Researcher: The target is glucosamine 6-phosphate N-acetyltransferase from Mucorineae, with this sequence: MSNSRSIQITQLTNKTISKEHLNQLVCLVQQQLSSSTTKESVLAALSSTQSVILGAFSDDILVGTASLVYSHCVTGTRVHIEDVVVDSEQRGKGIGTYLINETIDRAKKLQAKSIDLTSRPDREAANKLYRKLGFVQRETNVYRYASP

The starting minibinder is: NRAKKAIKKLLKLLKKKKLKNAWNYYKFIMRYARKNGLKRVKIAARKFFAAVVDSGSSPEEIQKKVIRVFKKVLASSDDDDDDGKKKKKKR

Co-folded model of the target and the binder:
């Protein structure tokens, strides 16, 4: 039986998530990733049929999350890893590795043609982790539509 | 008695903590309750978090609320000293 200090990775869905865990997810993302996150935006993501939202738990407390978003494009199934966050008080314990490996495993089961993510250049620890796990920096441009 | 002492210590810690939000108090209290086997503290923490997480309260208001909640928990343990026994769990 697993010991009580194990990190457990599980999929969060709108149908199975408790009210307590939903509140934790909203709080974690608001605090560590985007203060504009709302319960409504989180529920929308949990309801998406082509998003897999993962939670990492330690002693029933949500300590990290990552999202796998996939599309069946005309050129094949593509996966993007989105919204990776680990509680700042829990960093250095391999939680990011567990989350990213789970997303990679699920992407392989989807027979994804590609598994992509984006990361800001100043996120040095995260970028080192991605390279360690096999991600390679691409030479390509990313364009965002400008709001007029 | 033992639970009572642990809850008194929790209250002292909560008065010193100036945490940013209900989520940070919740995490602290749940871990404290786990380490000390405090079932009633876990129950109170969940009710506190559910009541306050969406309230828009300031950090100061949240601290006052959490202190009030755990003063009530302590008062209940004074009435029933046998509630003070702790289940110790291996980690």

Modeller: All structures and outcomes here come from computation, not from experimental measurement.

Researcher: What does p.Phe49Gln do in the binder's third helix?

Modeller: Predicted affinity decreases sharply, so the starting sequence remains the working design. Phe49 lies against the target's Asn23, Gln24 and Cys27, whereas with glutamine the binder cannot be placed reliably. A flexible, polar side chain probably cannot replace the ring's broad surface.

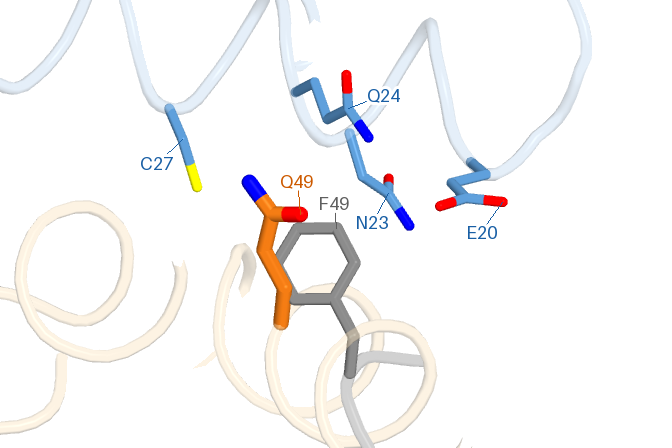
Binder change p.Phe49Gln near target Asn23, Gln24 and Cys27, with the old side chain gray, the new one orange and target residues blue. Only one of the repeated predictions is pictured each time, with dashes for its possible hydrogen bonds; a bond that most other predictions lack is treated as absent in the text.

Researcher: And p.Trp23Phe with p.Arg34Tyr, both in the second helix?

Modeller: The modelled interface improves, and both are carried forward. Phe23 gives up tryptophan's hydrogen bond to target Gln31, but keeps target Gln24 and Cys27 and adds the hydrophobic Leu28. Tyr34 rests against target Asp59, where arginine formed a salt bridge. The hydrogen bond from binder Asn24 to Gln31 gives way to one from Asn21, and binder Tyr26 settles against target Glu20. Better packing may explain the gain, though neither change is isolated.

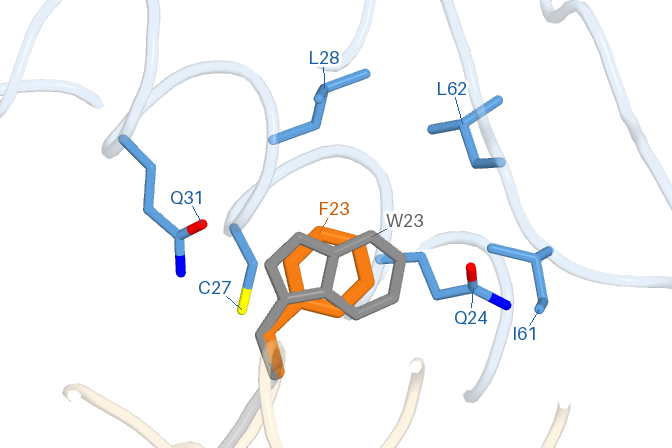
Binder change p.Trp23Phe near target Gln24, Cys27, Leu28 and Gln31.

Researcher: What about p.Asn1Ser, at the binder's N-terminus?

Modeller: Predicted affinity is essentially unchanged, and Asn1 stays. Neither residue makes lasting contact with the target.

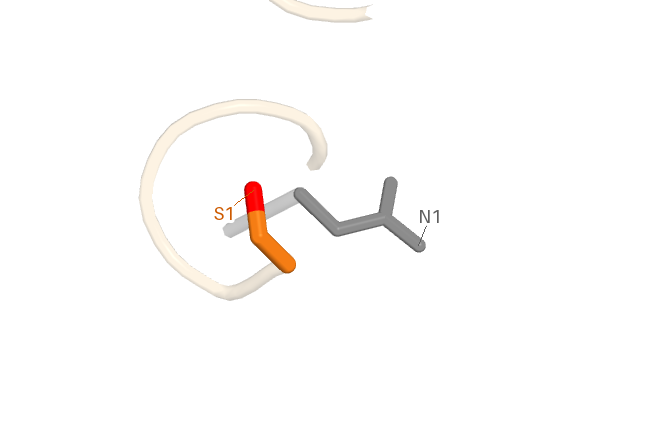
Binder change p.Asn1Ser, with no target residue close enough to draw.

Researcher: The next step combines p.Asn24Asp in the second helix with p.Ala50Glu in the third.

Modeller: The pair is predicted to boost binding and joins the working design. Binder residue 24 only grazes target Gln31, before and after. Alanine just brushes target Asn23, while the longer, negative Glu50 forms a salt bridge with target Lys19. That bridge plausibly helps, although the changes come together, and binder Arg31 loses its bridge to target Asp87.

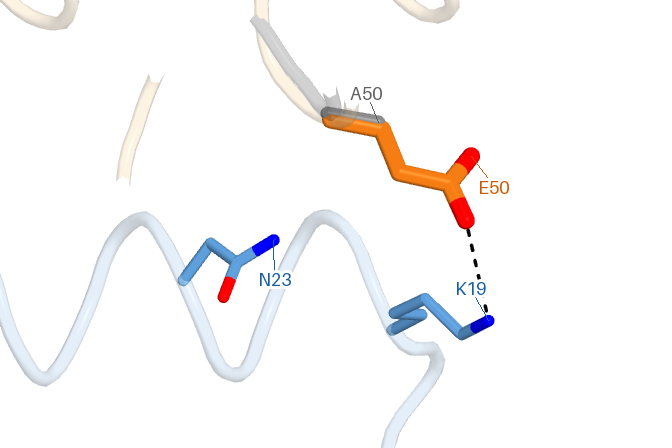
Binder change p.Ala50Glu near target Lys19 and Asn23.

Researcher: Does p.Lys42Arg, in the third helix, make a difference?

Modeller: The modelled interface holds level, so Lys42 remains. Both side chains are positive, and neither engages the target steadily.

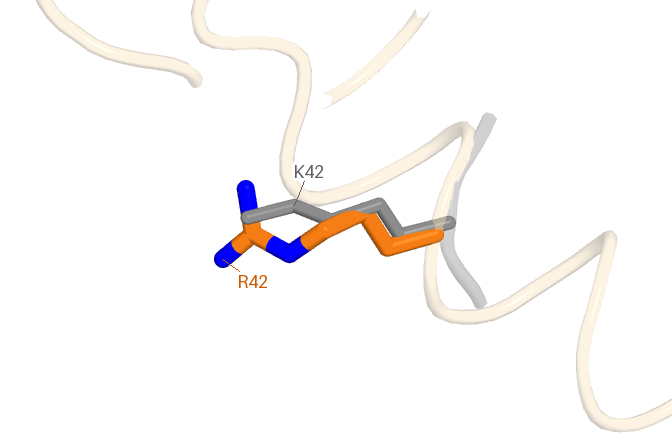
Binder change p.Lys42Arg, with no target residue in drawing range.

Researcher: How does p.Arg31His in the second helix fare alongside p.Phe49Trp?

Modeller: The modelled interface deteriorates greatly, and both are dropped. His31 still touches target Ile61 but lacks the salt bridge that arginine now makes with target Glu89. The bulkier Trp49 keeps target Asn23 and Cys27 but loses Gln24, and binder Lys27 comes away from Ile61. Lost charge, poorer fit or both could be responsible.

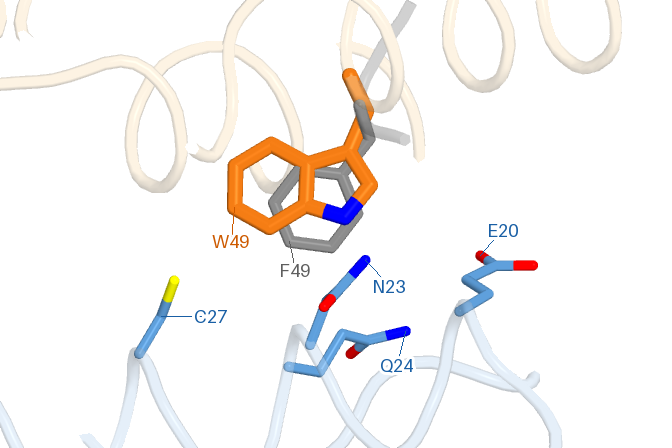
Binder change p.Phe49Trp near target Asn23, Gln24 and Cys27.

Researcher: What happens with p.Asn21Ser, in the loop before the second helix?

Modeller: Predicted affinity stays about the same, and Asn21 is retained. Serine's hydroxyl takes over the hydrogen bond to target Gln31, so either small polar residue seems adequate.

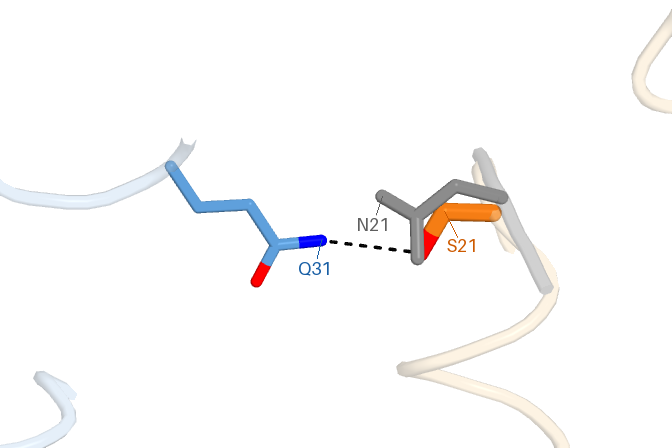
Binder change p.Asn21Ser near target Gln31.

Researcher: And the loop changes p.Asn21Leu and p.Asp54Gln together?

Modeller: They are predicted to diminish binding severely and are discarded. No dependable binding arrangement emerges. Leucine's side chain cannot hydrogen-bond to target Gln31, and neutral glutamine cannot reproduce Asp54's salt bridge with target Lys39. Either loss might be the costly one.

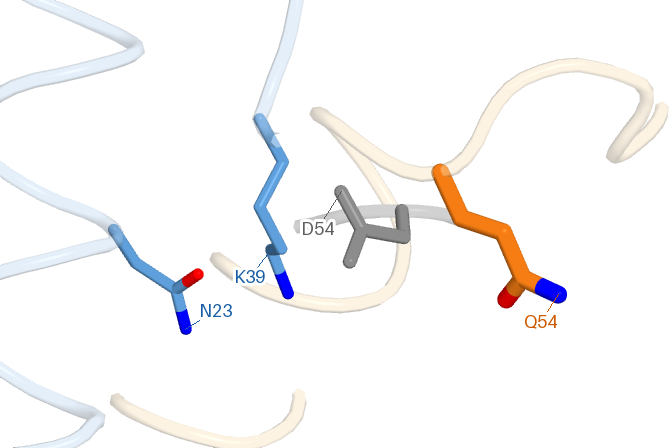
Binder change p.Asp54Gln near target Asn23 and Lys39.

Researcher: What about p.Arg31Phe with p.Lys35Trp, along the second helix?

Modeller: Predicted affinity decreases steeply, so neither is kept. Phe31 maintains contact with target Ile61 but cannot form arginine's salt bridge with Glu89, and binder Tyr34 loses contact with target Asp60. Position 35 has no stable target partner either way. Removing positive charge near acidic target residues may hurt, but this step does not separate the changes.

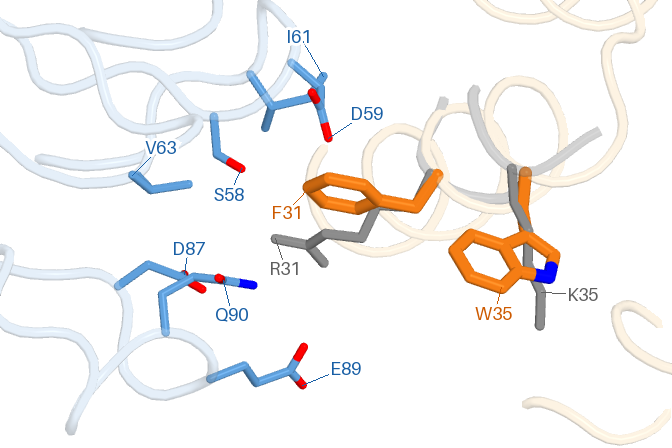
Binder changes p.Arg31Phe and p.Lys35Trp near target Asp59, Ile61, Asp87 and Glu89.

Researcher: What does p.Lys27Phe do on that same helix?

Modeller: It causes a large decrease in predicted affinity, and Lys27 stays. Lysine both leans on target Ile61 and forms a salt bridge with Asp87; with phenylalanine, the binder's placement becomes uncertain. The site appears to suit a slender hydrocarbon chain with a charged tip.

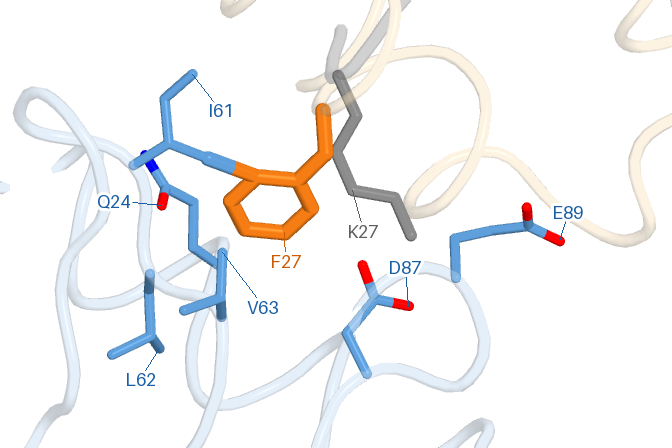
Binder change p.Lys27Phe near target Ile61, Asp87 and Glu89.

Researcher: And its neighbour, with p.Tyr26Phe?

Modeller: Predicted affinity increases, and Phe26 enters the working design. At this stage tyrosine rests against target Gln24, while phenylalanine meets both Gln24 and Glu20. Removing the hydroxyl may let the ring sit more snugly along their side chains.

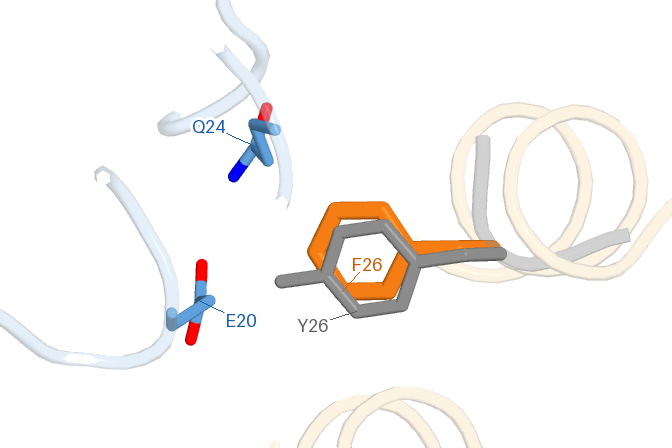
Binder change p.Tyr26Phe near target Glu20 and Gln24.

Researcher: How about p.Phe49Tyr?

Modeller: The modelled interface deteriorates markedly, so Phe49 remains. Tyrosine keeps target Asn23 and Gln24 and adds a hydrogen bond to the Asn23 backbone, but loses Cys27. Together with the glutamine and tryptophan variants, this suggests a site that fits phenylalanine's size and nonpolar character closely.

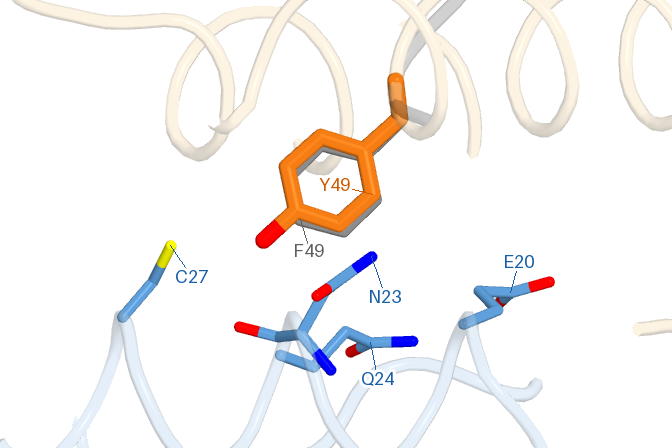
Binder change p.Phe49Tyr near target Asn23, Gln24 and Cys27.

Researcher: What follows from p.Phe26Ile?

Modeller: Isoleucine is predicted to diminish binding greatly and is not adopted. The ring's contacts with target Glu20 and Gln24 give way to glancing ones with Glu20 and Ile61. Hydrophobicity alone seems insufficient: a shorter, branched side chain probably cannot cover the same surface.

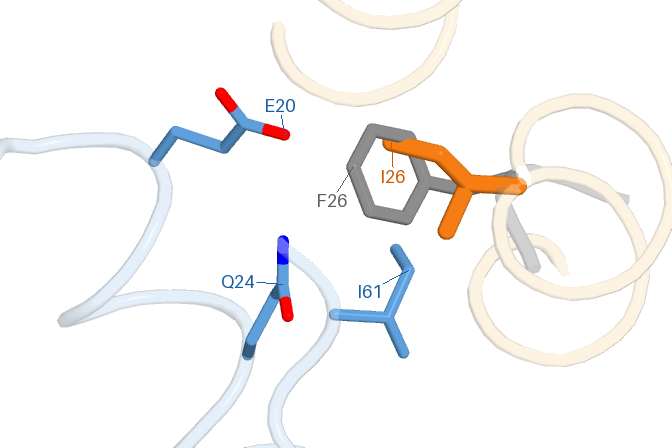
Binder change p.Phe26Ile near target Glu20, Gln24 and Ile61.

Researcher: The next step pairs p.Asn21Thr with p.Val69Phe, in the fourth helix.

Modeller: Predicted affinity hardly moves, and the working design stands. Threonine preserves the hydrogen bond to target Gln31, and residue 69 has no steady target contact in either form. Binder Asp24 also gains a hydrogen bond to Gln31, without evident benefit.

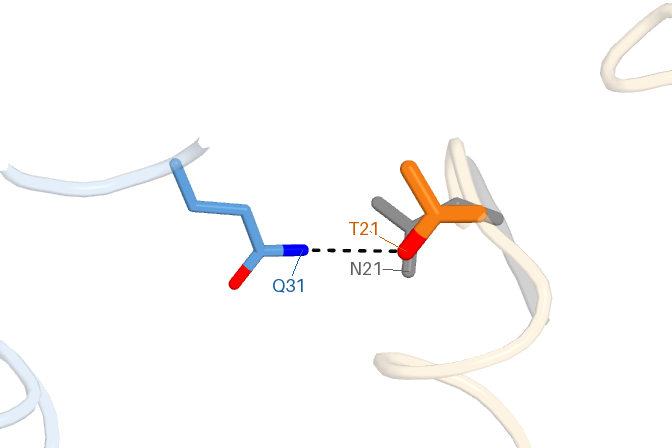
Binder change p.Asn21Thr near target Gln31.

Researcher: And p.Arg40Lys in the third helix?

Modeller: The modelled interface is much as before, so Arg40 is kept. The swap conserves charge at a position with no persistent target contact.

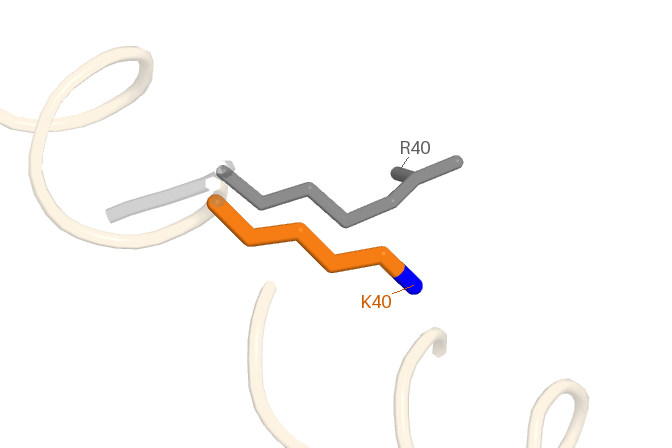
Binder change p.Arg40Lys, with no target residue near enough to show.

Researcher: What about p.Val53Gln, in the loop after that helix?

Modeller: Predicted affinity decreases, and Val53 stays. Valine nestles against target Asn23, whereas the longer glutamine touches Cys27 instead. A compact nonpolar group probably fits this spot better.

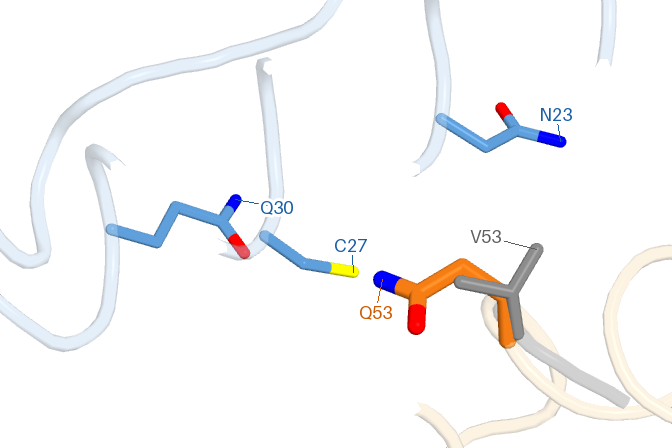
Binder change p.Val53Gln near target Asn23, Cys27 and Gln30.

Researcher: How do p.Ser57Asp in that loop and p.Ser77Val in the fourth helix fare?

Modeller: They leave predicted affinity about level and are not carried forward. Neither position holds a contact with the target, before or after.

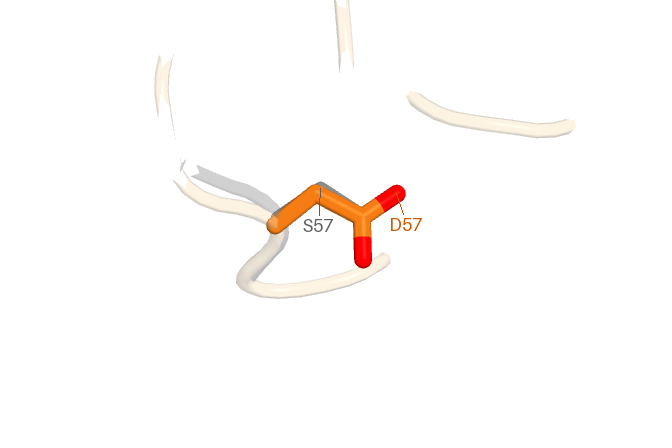
Binder change p.Ser57Asp, with no target residue close enough to draw.

Researcher: And p.Ser77Val with p.Arg68Lys, also in the fourth helix?

Modeller: Again the modelled interface shows no appreciable change, and the working design stands. Old and new side chains alike lack steady target partners.

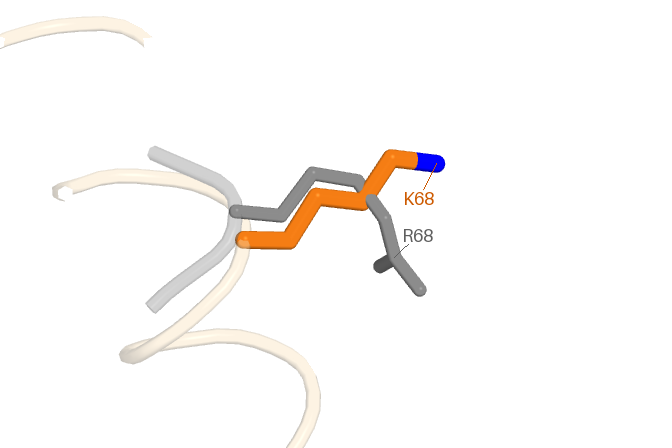
Binder change p.Arg68Lys, with no target residue in drawing range.

Researcher: Which design is best overall?

Modeller: The one carrying p.Trp23Phe, p.Asn24Asp, p.Tyr26Phe, p.Arg34Tyr and p.Ala50Glu. Its interface is confidently modelled, and its predicted affinity is far above the starting design's. Its sequence is: NRAKKAIKKLLKLLKKKKLKNAFDYFKFIMRYAYKNGLKRVKIAARKFFEAVVDSGSSPEEIQKKVIRVFKKVLASSDDDDDDGKKKKKKR

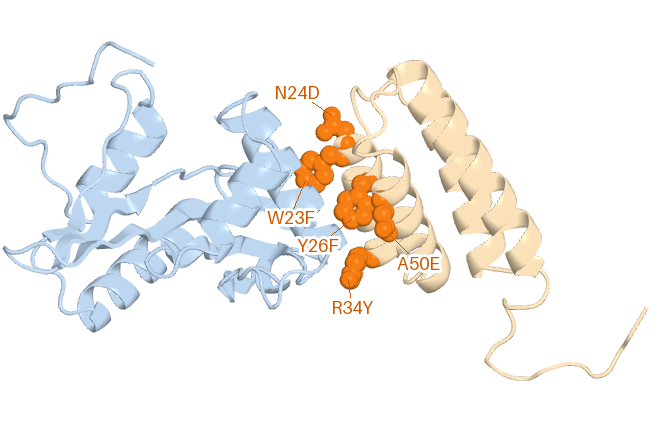
The final complex, with the target pale blue, the binder pale orange and side chains that differ from the start as orange spheres.

Researcher: What does this target want from a binder?

Modeller: The predictions favor phenylalanines at binder positions 23, 26 and 49, covering the target helix from Glu20 to Leu28, with compact Val53 against target Asn23. The evidence is most direct at 26 and 49. On target Ile61, the favored design places Met30 and the long side chains of Lys27 and Arg31, with Tyr34 against target Asp59 and Asp60.

Complementary charges surround this packing. Binder Lys27 pairs with target Asp87, binder Arg46 with target Glu20 and Asp60, binder Glu50 with target Lys19, and binder Asp54 with target Lys39. Position 21 suits a small hydrogen-bonding residue facing target Gln31. Of these charges, only Lys27 is tested alone.

The predictions argue against replacing Phe49, even with a similar ring, and against isoleucine at 26, phenylalanine at 27 or glutamine at 53. Paired changes suggest caution about removing the charge of Arg31 or Asp54. Changes confined to positions without target contacts offer little predicted gain.